# Reading a minibinder's interface with a terminase

The target is a terminase from Spongiibacteraceae, or possibly one domain of it. Its binding site is mostly helical, mixing leucines, an alanine and a tyrosine with polar and charged side chains. A 72-residue minibinder meets this surface with its first two helices.

Target sequence: MTPAERHRQRMAAKVEAEKNADPANSQNHTAYERQLVLLAEHKRMLKGIQSIEKKIELKKQLIPEYQSYLKGILEADKGGADEVVTTLLLWCIDAGEYYAALSLASYCLRHKLPTPDAHQRTMGTVIAEEFADYSLKGVDEITLDMLEEVRSLTAEQDMPDQVRAKLHKAIGYLLRDTNKPAALEELKRALELNTAAGVKKDIEKLEREIKAAASQ

Starting binder: MSKTTKINIAILEAWQDGDKDAAKFYLELKKAQGSDPEEIAEIKRRYLERRRRSGDLDEEEAEALEEFLEEL

Every structure and binding effect described here comes from computation, not measurement. Each design is made from and compared with the current lead, the best-ranked binder so far, and its mutations carry forward only if it takes over that role.

## Along the first helix

What happens when I11F and D17W are made together?

Prediction: Computed binding goes down sharply. Originally, binder Ile11 rests against target Tyr99, and binder Asp17 forms a salt bridge with target Arg6. The mutant cannot be placed reliably on the target, so the effects of added bulk and lost charge remain unresolved.

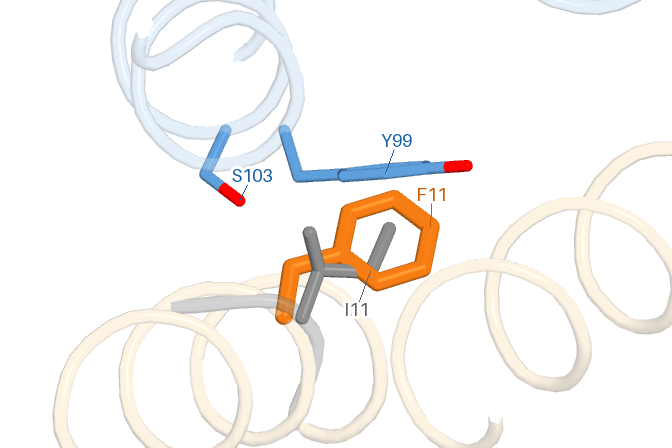
I11F beside target Tyr99 and Ser103, with the old side chain gray, the new one orange and target residues blue. In every panel, a dashed line is a polar contact in that particular model; the description keeps to bonds found in a majority of the models.

How does L12S fare alongside L65M?

Prediction: This is a much poorer predicted binder. Binder Leu12 lies against target Gln67, Leu70, Lys71 and Ala100, while binder Leu65, in helix 4, has no lasting contact. No dependable complex emerges. Lost hydrophobic packing at position 12 is a plausible cause, though neither mutation is isolated.

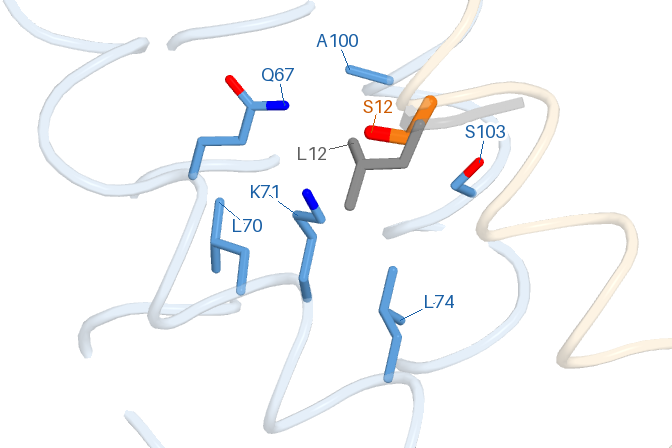
L12S among target Gln67, Leu70, Lys71, Leu74, Ala100 and Ser103.

What does a negative charge from N8D do?

Prediction: Predicted affinity increases greatly, and this design becomes the current lead. Like the asparagine before it, binder Asp8 hydrogen-bonds to target Ser106 and, through its backbone, to target Ser103. It also adds a salt bridge with target Arg110. Gaining a charge partner with almost no change in shape probably outweighs repulsion from nearby target Glu149.

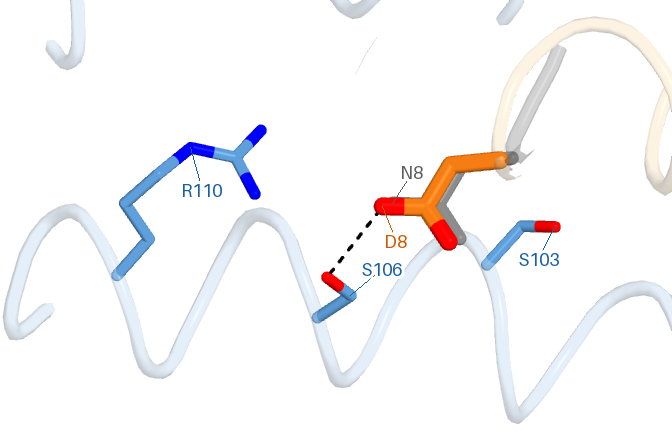
N8D with target Ser103, Ser106 and Arg110.

How does an aromatic ring fare in I9Y?

Prediction: Computed binding goes down. Binder Ile9 contacts target Leu74 and Glu75. Tyrosine keeps the glutamate contact and reaches target Arg10 and Lys71, but leaves the leucine, apparently a poor trade.

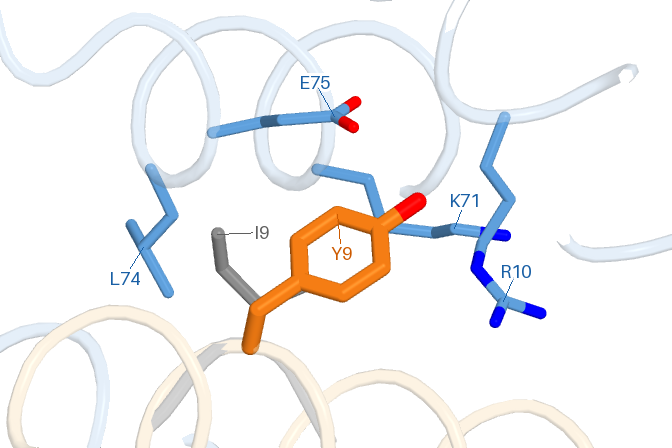
I9Y near target Arg10, Lys71, Leu74 and Glu75, with the old binder overlaid on the new pose.

What follows from L12R?

Prediction: Predicted affinity decreases steeply. In the current lead, binder Leu12 nestles among target Leu70, Lys71, Leu74 and Ala100. With arginine, the binding geometry becomes uncertain. A positive charge probably sits badly in a largely nonpolar pocket edged by lysine.

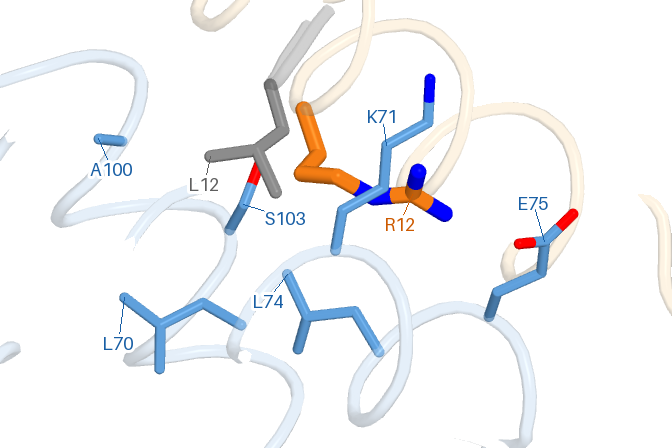
L12R among target Leu70, Lys71, Leu74, Glu75, Ala100 and Ser103.

And arginine one turn earlier, with I9R?

Prediction: The result is a poorer predicted binder. Binder Arg9 retains isoleucine's contacts with target Leu74 and Glu75 and forms a salt bridge with the latter. It also approaches target Arg10, where repulsion may offset that gain.

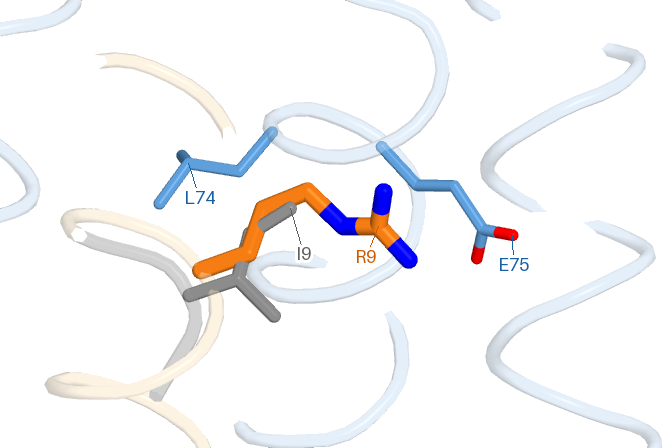
I9R beside target Leu74 and Glu75.

What if two side chains shrink, through L12A and W15N?

Prediction: Computed binding goes down. Binder Ala12 only grazes target Leu74 and Ser103, giving up most of leucine's packing. Binder Asn15 preserves tryptophan's hydrogen bond to target Glu97 and touches target Tyr99 and Ala100, but loses target Ile63 and Gln67. Reduced coverage at either position could be responsible.

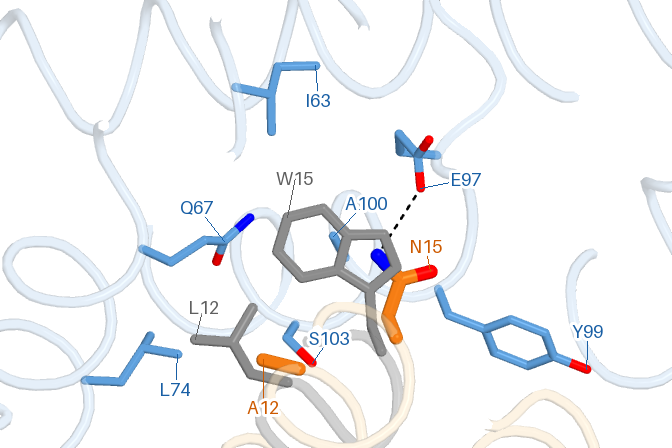
W15N and L12A with target Ile63, Gln67, Leu74, Glu97, Tyr99, Ala100 and Ser103.

What is the effect of I9A?

Prediction: Predicted affinity decreases. Alanine scarcely reaches target Leu74 and Glu75, both of which isoleucine covers. Together with the tyrosine and arginine results, this suggests that binder position 9 suits a medium-sized hydrophobic side chain.

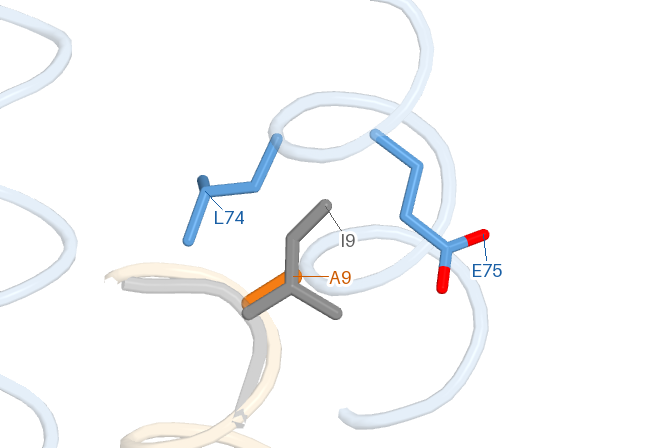
I9A opposite target Leu74 and Glu75.

## The second helix and its neighbors

How does L27R fare near the target's acidic residues?

Prediction: Computed binding goes down a long way. Binder Leu27 fits against target Tyr99, Leu102, Asp145, Met146 and Glu149. Arginine forms salt bridges with both acids but abandons the leucine and methionine, while binder Asp8 loses its bridge to target Arg110. The new charge pairs seem unable to repay those losses.

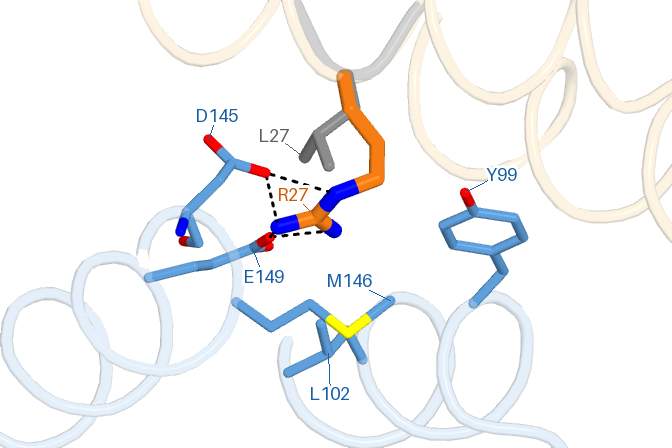
L27R near target Tyr99, Leu102, Asp145, Met146 and Glu149, with the old binder overlaid on the new pose.

What does the larger side chain of A23W bring?

Prediction: It makes a far poorer predicted binder. Binder Ala23 touches target Tyr99, and tryptophan finds no additional partner. The space may be too tight for a large ring, although the contacts alone do not establish that.

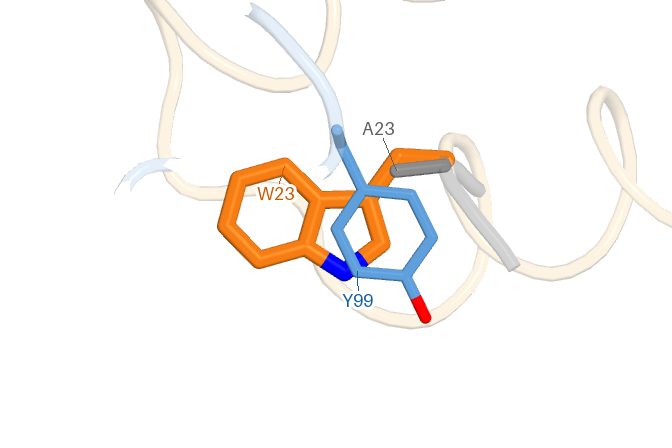
A23W next to target Tyr99.

What about two tyrosines, L12Y and K30Y?

Prediction: Predicted affinity decreases sharply. Binder Tyr12 keeps leucine's partners and adds target Ser103. Binder Tyr30 retains a hydrogen bond to target Ser106 and reaches target Leu153, but forfeits lysine's salt bridge with target Glu149. That loss, or a poorly accommodated hydroxyl at position 12, could explain the drop.

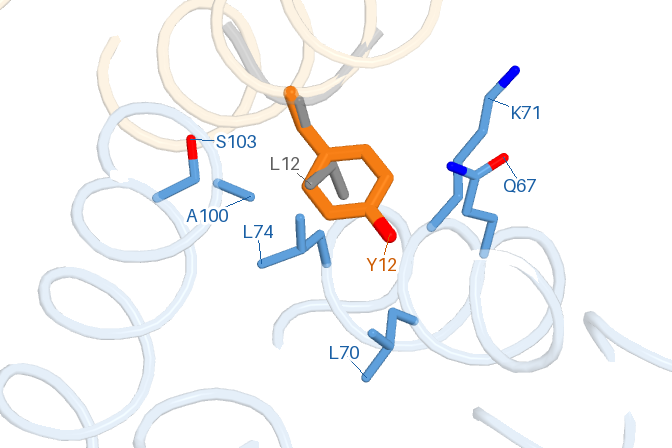
L12Y among target Gln67, Leu70, Lys71, Leu74, Ala100 and Ser103.

How does a branched side chain behave in A23I?

Prediction: Computed binding goes down steeply. Like alanine, isoleucine contacts only target Tyr99, but neighboring binder Leu27 now loses target Leu102 and Asp145. Both substitutions at position 23 suggest that bulk here disturbs the seating of helix 2.

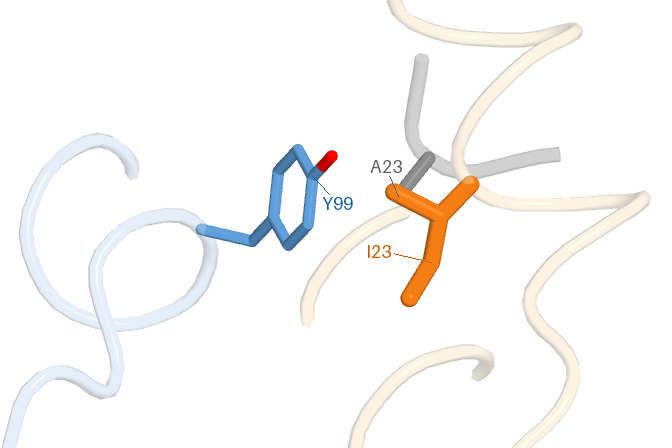
A23I next to target Tyr99.

What comes of pairing Q16L with L27V?

Prediction: The pair gives a much poorer predicted binder. Leucine cannot reproduce the side-chain hydrogen bond from binder Gln16 to the backbone of target Gln67, and valine shortens the reach of binder position 27. The modelled complex is too uncertain to reveal the new contacts.

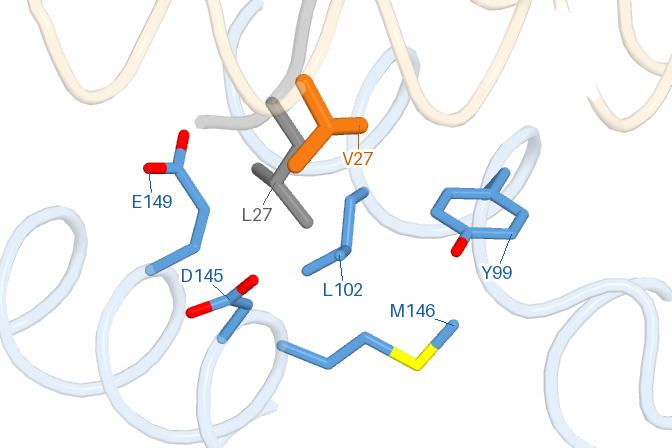
L27V, from the paired design, with target Tyr99, Leu102, Asp145, Met146 and Glu149.

What does L27V do alone?

Prediction: Predicted affinity again decreases greatly. Valine still touches target Tyr99, Leu102, Asp145 and Met146, but no longer Glu149. That modest change hardly explains so large an effect. Given the arginine result, leucine's shape and nonpolar character may both matter.

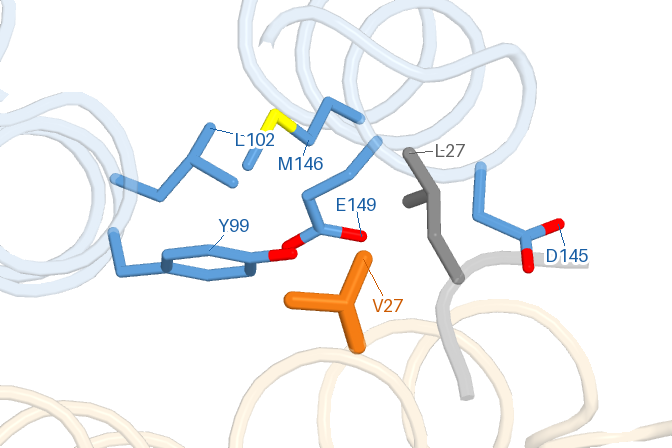
L27V alone with target Tyr99, Leu102, Asp145, Met146 and Glu149.

## Behind the binding face

What happens with R46E in helix 3 and A62L in helix 4?

Prediction: Computed binding goes up, and both mutations join N8D in the current lead. Neither position has a persistent target contact before or after. Elsewhere, binder Met1 settles against target Glu75, and the hydrogen bond from binder Gln16 shifts from the backbone of target Gln67 to its side chain. These small changes offer no clear explanation, and neither mutation can be credited separately.

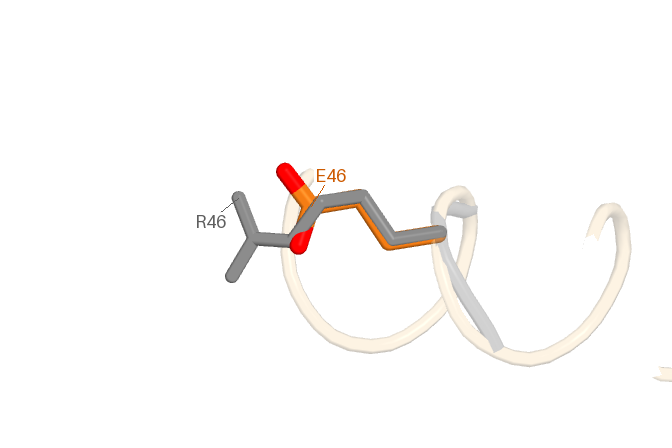
R46E, with the old binder overlaid on the new pose and no target residue near enough to draw.

## The center of the first helix

How does the pocket respond to L12F?

Prediction: Predicted affinity increases, so L12F enters the current lead. In the preceding lead, binder Leu12 contacts target Leu70, Lys71 and Ala100. Phenylalanine keeps these and adds target Leu74, Ser103 and Leu104. Its ring probably fills the pocket more fully, without arginine's charge or tyrosine's hydroxyl.

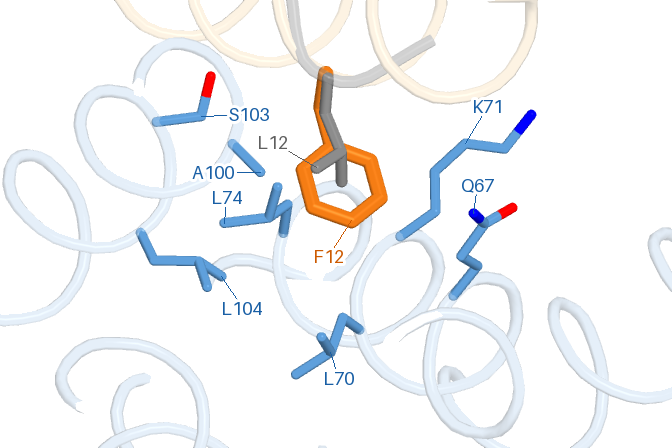
L12F among target Gln67, Leu70, Lys71, Leu74, Ala100, Ser103 and Leu104.

What results from combining D8M and W15R?

Prediction: Computed binding goes down sharply. Binder Met8 touches target Ser103 and Ser106, but lacks aspartate's side-chain hydrogen bond and its salt bridge with target Arg110. Binder Arg15 pairs with target Glu97 and stays against target Tyr99, yet sheds tryptophan's contacts with target Ile63, Gln67 and Ala100. Either mutation, or both, may be costly.

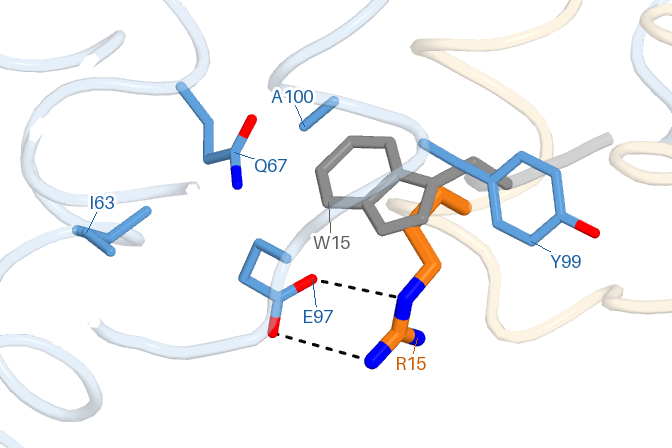
W15R with target Ile63, Gln67, Glu97, Tyr99 and Ala100.

## The whole interface

The best-ranked design carries N8D, L12F, R46E and A62L. It is a far better predicted binder than the start, and its interface is modelled with confidence.

Its sequence: MSKTTKIDIAIFEAWQDGDKDAAKFYLELKKAQGSDPEEIAEIKREYLERRRRSGDLDEEELEALEEFLEEL

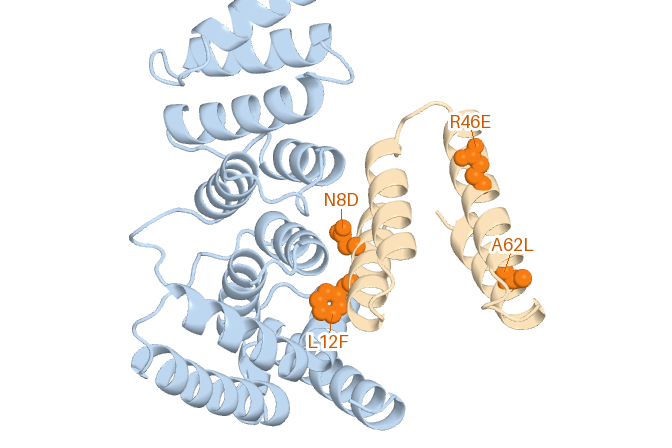
The whole complex, with the target pale blue, the binder pale orange and side chains that differ from the start as orange spheres.

On binder helix 1, the predictions favor aspartate at position 8, facing target Ser106 and Arg110, a medium hydrophobic residue such as isoleucine at 9, and phenylalanine in the leucine-lined pocket at 12. Tryptophan at 15 combines broad packing with a hydrogen bond, although its replacements appear only in double mutants.

On binder helix 2, they favor a small alanine at 23 against target Tyr99, and leucine at 27 against target Leu102 and Met146. Binder Lys30 and Lys31 complement the target's acidic Asp145, Glu148 and Glu149, though their individual contributions are untested.

The predictions argue against bulk at binder position 23, shorter side chains at 9 or 27, tyrosine at 9, and arginine at 9, 12 or 27. On this surface, a new salt bridge appears useful when it preserves the existing fit, and a poor bargain when it replaces a well-seated hydrophobic side chain.